Researcher: The target is a MoaD family protein from a Candidatus Bathyarchaeota archaeon.

Its sequence is: MSVRVRVLLHANFRETVGKREIIEEINSNSTLRDILDKLAQKYGRDFKQIVDPGTGAISLEFLVSINGRIMRDANVKLNNDDVLILSIPVGGG

The starting nanobody is: QVQLQESGGGLVQAGGSLRLSCAASGSKYKFDFMGWYRQAPGKQREFVAISGDDSTVYAGSVKGRFTISRDNAKNTVYLQMNSLEPEDTAVYYCNVLDEFNGYWGQGTQVTVSA

Predicted starting complex, target first:
Amino acid sequence: MSVRVRVLLHANFRETVGKREIIEEINSNSTLRDILDKLAQKYGRDFKQIVDPGTGAISLEFLVSINGRIMRDANVKLNNDDVLILSIPVGGG
Amino acid sequence: QVQLQESGGGLVQAGGSLRLSCAASGSKYKFDFMGWYRQAPGKQREFVAISGDDSTVYAGSVKGRFTISRDNAKNTVYLQMNSLEPEDTAVYYCNVLDEFNGYWGQGTQVTVSA
């Protein structure tokens, strides 16, 4: 079984991927960590910096949310139709 | 066209308080996240605080001294800064996100004198 997750890409993530939204289908037992790892393998760079690989902690340098809830631990289960937001602050002009 | 109006910065002595405000307008979407970042001269921008629907996060260096709050009816976010220290001196930037985009204010200067 799979779940379908909307990933909304802001800032540098949007620029790297070239889209403001992507749809990821993942296994129904997948965690936020699993989708972030998948994105890191696929796109590299800033995606690789979001999660501490040893602890699963999310860096405060990034905004990561599920359905409006700010996440600091990537070891949480994902549900079908979850909406993730990935952003990185960029200095004002 | 989204517009952000920041206010509340200024000069204050150490131990003092300031309250920053940032009013957002011009989006037809709800602002899901509203927050504050700061940049001191010669340093990288750093996270201060952010408010989502049911979560609030602070940088460790300001936790217990700063309080973020928001008024969703006015699309306004506030940062109450207490027990200010010279190390808090920076330009403070409002950052707001709707579902599709992120927006930044022009910045407001906060200067804390010893």

What is the site like?

Modeller: It centres on strands carrying the target's hydrophobic L8, L63 and I70, with arginines including R14, R20, R69 and R72 around them. All structures and binding changes here are computational predictions, not measurements. Numbering is sequential along each chain, and residues belong to the binder unless assigned to the target.

Researcher: What do F33W, D53W and D54E do?

Modeller: F33 in CDR1 rests against target L63, S65, G68, I70 and I85. In CDR2, D53 grazes target G68, and D54 forms a salt bridge with target R69. The variant is a poorer predicted binder, with no reliable pose. Tryptophan may be too bulky, but the three effects cannot be separated.

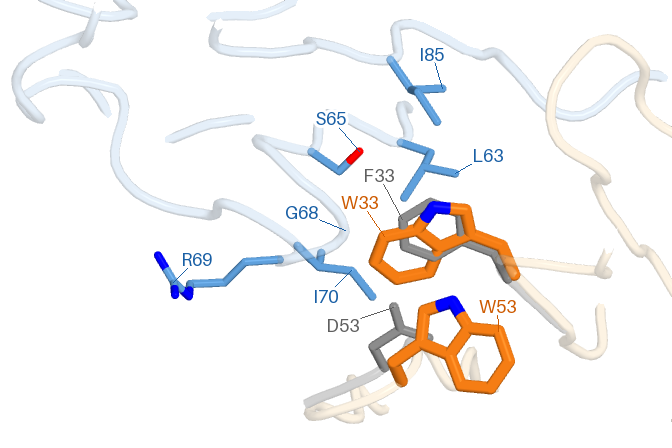
F33W and D53W on the parent's pose near target L63, G68 and I70, with old side chains gray, new ones orange and target residues blue. The close-ups each come from a single predicted structure, whose polar contacts are dashed; a bond that most other predictions lack is treated as absent in the text.

Researcher: And I50N with F100Y?

Modeller: I50 in CDR2 touches target L63, while F100 in CDR3 lies against target R20 and hydrogen-bonds through its backbone to target R14. Predicted binding is weaker. The pose is uncertain, though polar asparagine plausibly makes a poor partner for leucine.

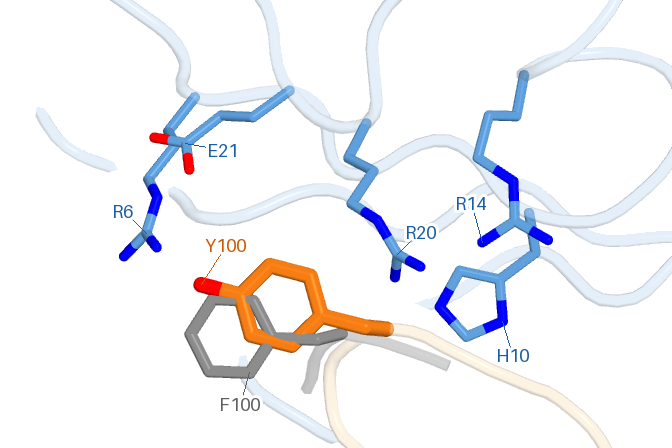
F100Y near target R14, R20 and E21.

Researcher: What about D54L, F100L and N101S?

Modeller: D54 pairs with target R69, F100 meets target R14 and R20, and N101 hydrogen-bonds to that same R14. This is a predicted loss, without a dependable structure. Replacing two polar partners of arginines may be the cost.

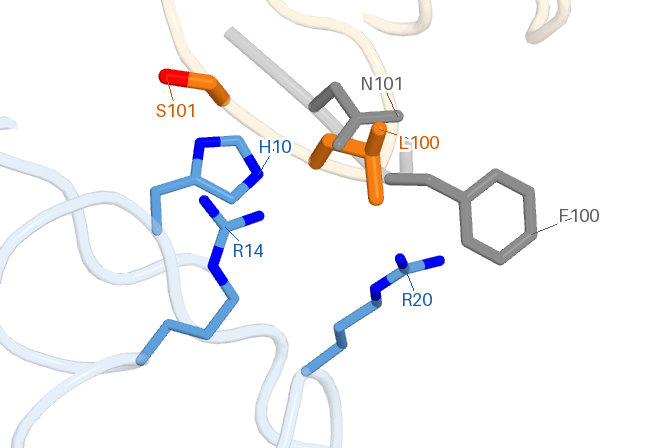
F100L and N101S near target H10, R14 and R20.

Researcher: How do F33Y, S55Q and N101R fare?

Modeller: F33 covers the hydrophobic patch, S55 touches target I70 and hydrogen-bonds to its backbone, and N101 bonds to target R14. By the model, this variant is less likely to bind. Its contacts are unresolved, but an arginine beside target R14 could be repelled.

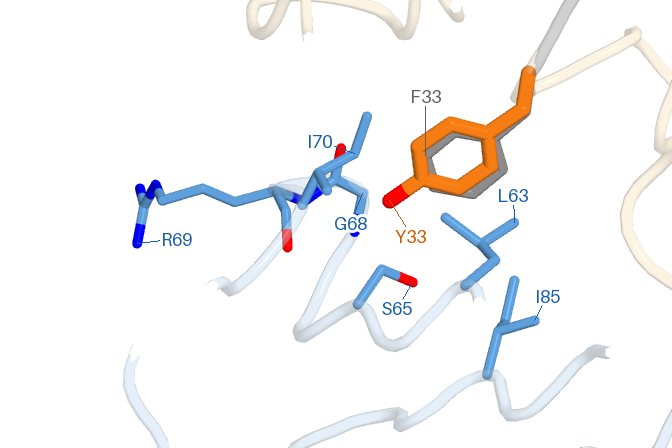
F33Y on the parent's pose near target L63, S65 and I70.

Researcher: And F33Y alone?

Modeller: It alters the ring lying on target L63 and I70, and predicted binding weakens. No clear pose emerges. Since only a hydroxyl is added, the spot probably lacks room or a polar partner for it.

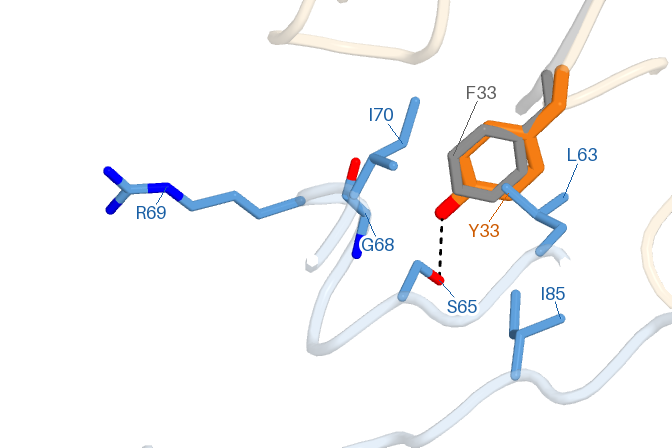
F33Y near target L63, S65, G68 and I70.

Researcher: What happens with V57D, E99I and F100Y?

Modeller: V57 in CDR2 touches target I70 and R72. E99 in CDR3 has a salt bridge to target R6, contact with target L8 and a backbone hydrogen bond to target H10. F100 lies on target R20. The result is a predicted gain and becomes the parent.

D57 forms a salt bridge with target R72, I99 keeps the old contacts except the bridge, and Y100 keeps those of phenylalanine. L97 gains target L63, while F33 loses target I85. The new charge pair and a hydrophobic neighbour for target L8 may both help, though neither is isolated.

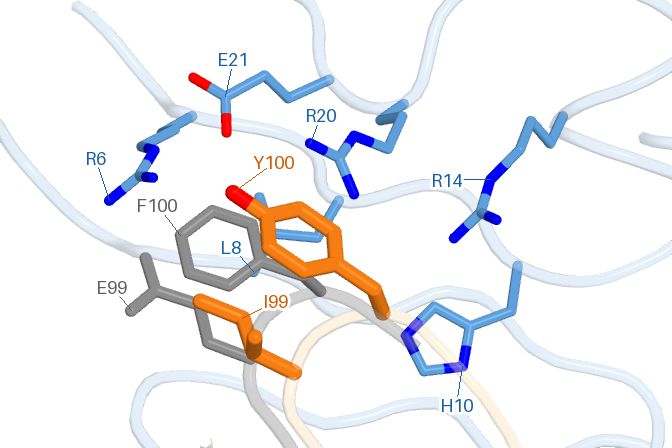
F100Y and E99I near target L8, H10, R14 and R20.

Researcher: What of I99A with Y100H?

Modeller: I99 sits on target L8, and Y100 on target R20. Predicted binding is far weaker, and no pose is trustworthy. Both side chains shrink, so they likely cover less surface.

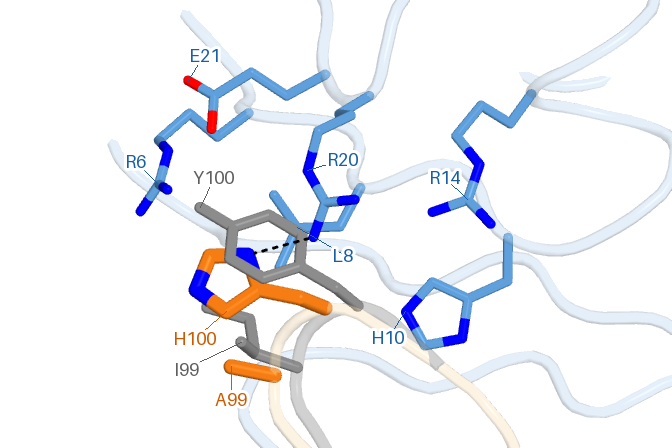
Y100H and I99A near target L8, R14 and R20.

Researcher: And Y100D?

Modeller: The tyrosine lies along target R20, its backbone bonded to target R14. The variant is a poorer predicted binder. Aspartate forms salt bridges with both arginines, but D54 loses its bridge to target R69, and N101 its bond to target R14. The new charge pairs apparently cannot repay losing these and the ring.

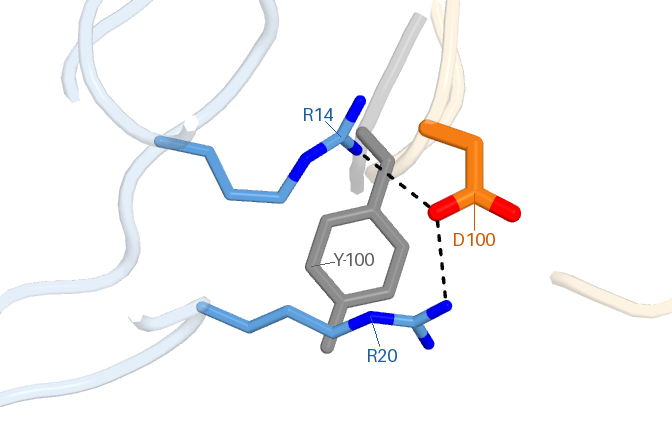
Y100D near target R14 and R20, with the parent laid onto the new pose.

Researcher: How about D57W, I99L and N101A?

Modeller: D57 pairs with target R72, I99 touches target L8, and N101 bonds to target R14. The predicted loss is large. The placement is uncertain, but removing two arginine partners is a plausible cause.

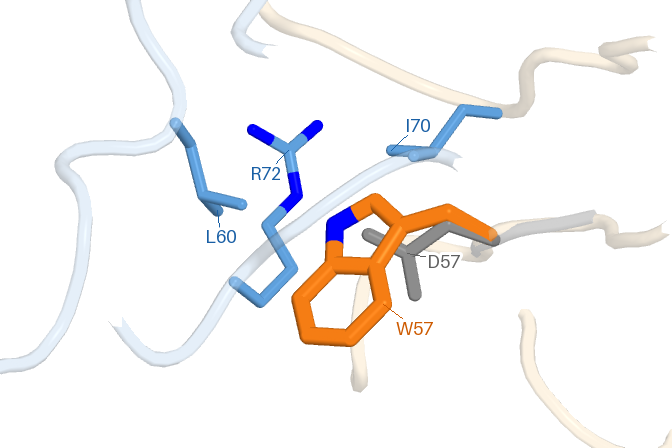
D57W on the parent's pose near target L60, I70 and R72.

Researcher: What do G52T, D57N and N95S give?

Modeller: G52 in CDR2 skims target G68 and I70, D57 pairs with target R72, and N95 in CDR3 brushes target P89. This is a far poorer predicted binder, lacking a reliable pose. Asparagine removes the charge at 57, and threonine may crowd the space glycine leaves.

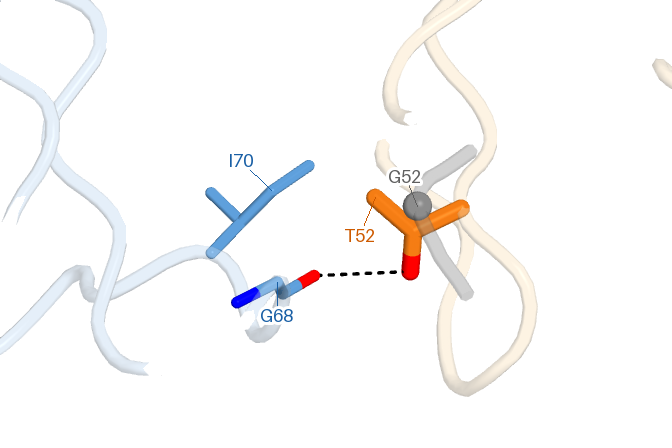
G52T near target G68 and I70.

Researcher: And D32L with T56I?

Modeller: D32 in CDR1 only grazes target I85, as T56 in CDR2 does target I70. Predicted binding is stronger, and both mutations join the parent. The new side chains remain just as marginal, so their contacts do not explain the gain.

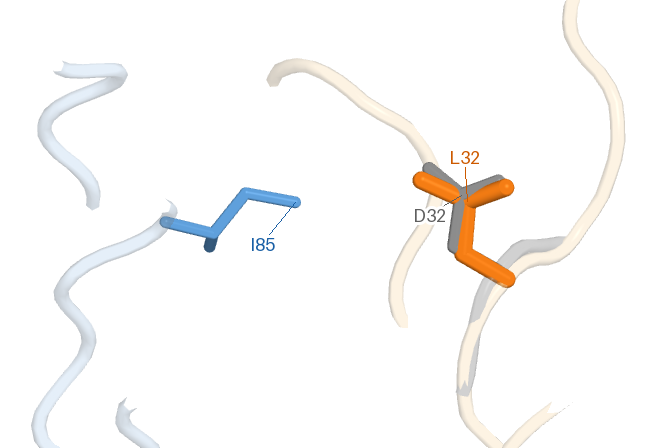
D32L near target I85.

Researcher: What about Y100F and N101G?

Modeller: In this parent, Y100 also hydrogen-bonds to target E21, and N101 still bonds to target R14. By the model, the variant is much less likely to bind. F100 retains target R14 and R20 but loses target E21, and G101 merely brushes target H10. The two missing hydrogen bonds probably matter, and glycine may loosen the loop.

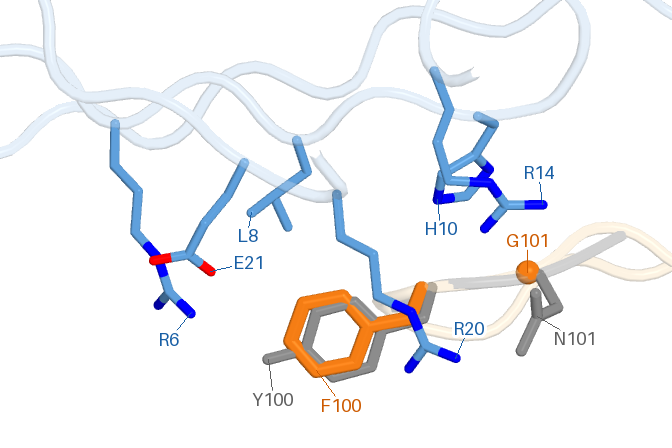
Y100F and N101G near target H10, R14, R20 and E21.

Researcher: How does L97I fare?

Modeller: L97 in CDR3 contacts target H10 and L63. The variant is a better predicted binder and becomes the parent. I97 keeps only target L63, which I50 stops touching. The contacts offer no clear reason, though a beta-branched residue might steady the backbone.

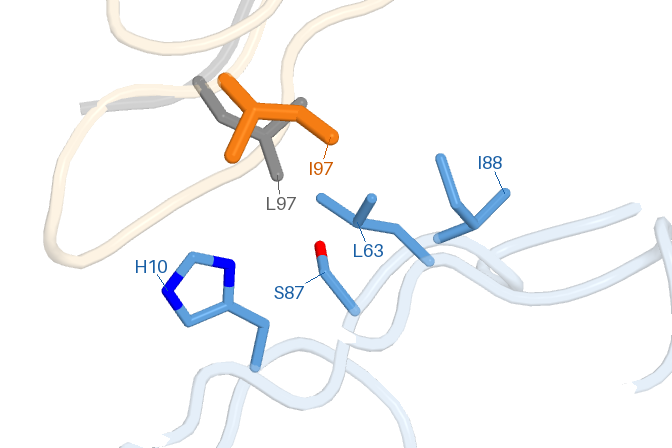
L97I near target H10, L63 and S87.

Researcher: And D98L with N101Q?

Modeller: D98 in CDR3 skims target H10, and N101 bonds to target R14. Predicted binding is essentially unchanged, so the parent stays. Q101 trades its bond for a backbone bond to target H10, while Y100 loses its own to that histidine. The changes may offset one another.

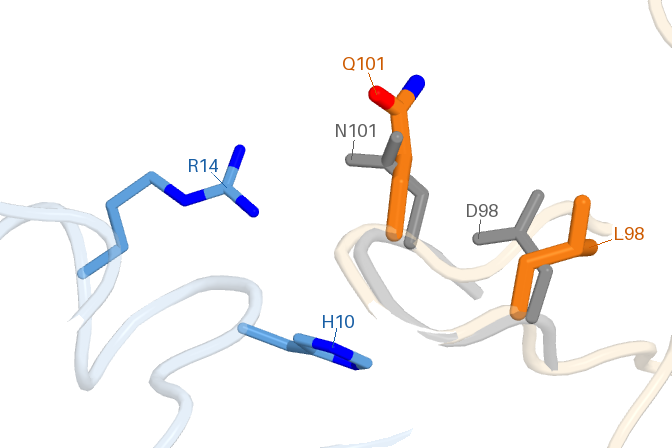
N101Q and D98L near target H10 and R14.

Researcher: What comes of F33V, I56F and Y100E?

Modeller: F33 spans target L63, S65, G68 and I70, I56 grazes target I70, and Y100 lies on target R20. There is a large predicted loss. V33 reaches only target L63 and I70, F56 stays peripheral, and S55 no longer nestles against target I70. E100 forms a salt bridge with target R20, and D53, D54 and N101 gain backbone hydrogen bonds. Losing the rings at 33 and 100 seems to outweigh all that.

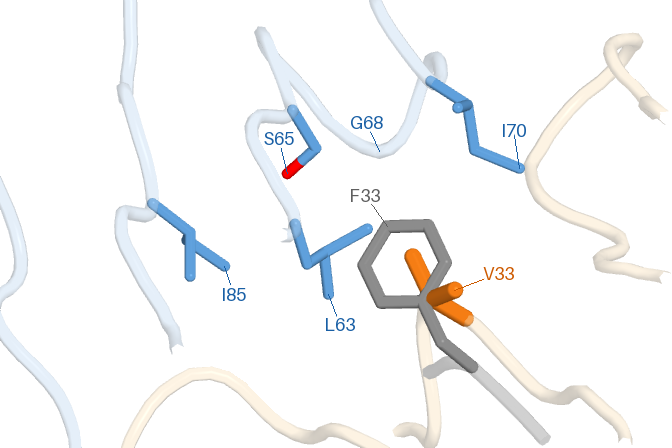
F33V near target L63, S65, G68 and I70.

Researcher: And I97F?

Modeller: I97 rests on target L63. Predicted binding is weaker with phenylalanine, although it also reaches target S87 and P89, and S55 gains target R69. The contacts do not account for this, though the ring may fit with strain.

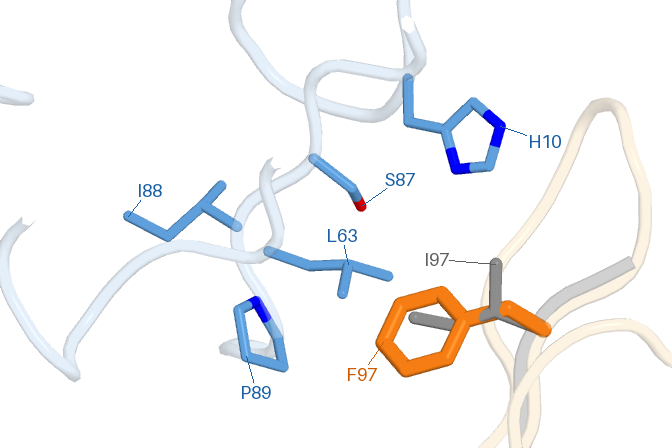
I97F near target L63, S87 and P89.

Researcher: Which design is best overall?

Modeller: The one carrying D32L, T56I, V57D, L97I, E99I and F100Y, a far better predicted binder than the start, with a confidently modelled interface.

Its sequence is: QVQLQESGGGLVQAGGSLRLSCAASGSKYKFLFMGWYRQAPGKQREFVAISGDDSIDYAGSVKGRFTISRDNAKNTVYLQMNSLEPEDTAVYYCNVIDIYNGYWGQGTQVTVSA

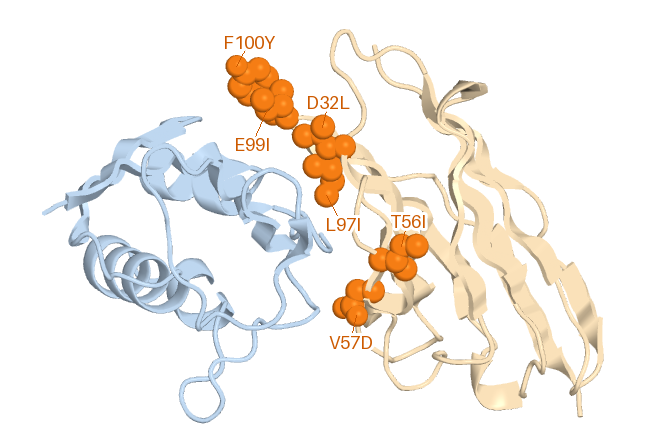
The final complex, with the target pale blue, the binder pale orange and side chains that differ from the start as orange spheres.

Researcher: So what does this target want from a binder?

Modeller: The predictions favor a closely fitted hydrophobic centre: F33 over target L63 and I70, with isoleucines at 50, 97 and 99 on target I70, L63 and L8 respectively. Framework Y37 and F47 add contact with target I88 and L60. Around this, they favor D57 against target R72, S55 bonded to the backbone of target I70, Y100 along target R20, and an amide at 101, where asparagine bonds to target R14. L32 and I56 help as a pair, for unclear reasons.

Single mutations argue against tyrosine at 33, phenylalanine at 97 and aspartate at 100. Combined mutations suggest, less firmly, avoiding small side chains at 33, 99 and 101, or losing the charge at 57. Extra salt bridges or contacts alone do not ensure stronger predicted binding.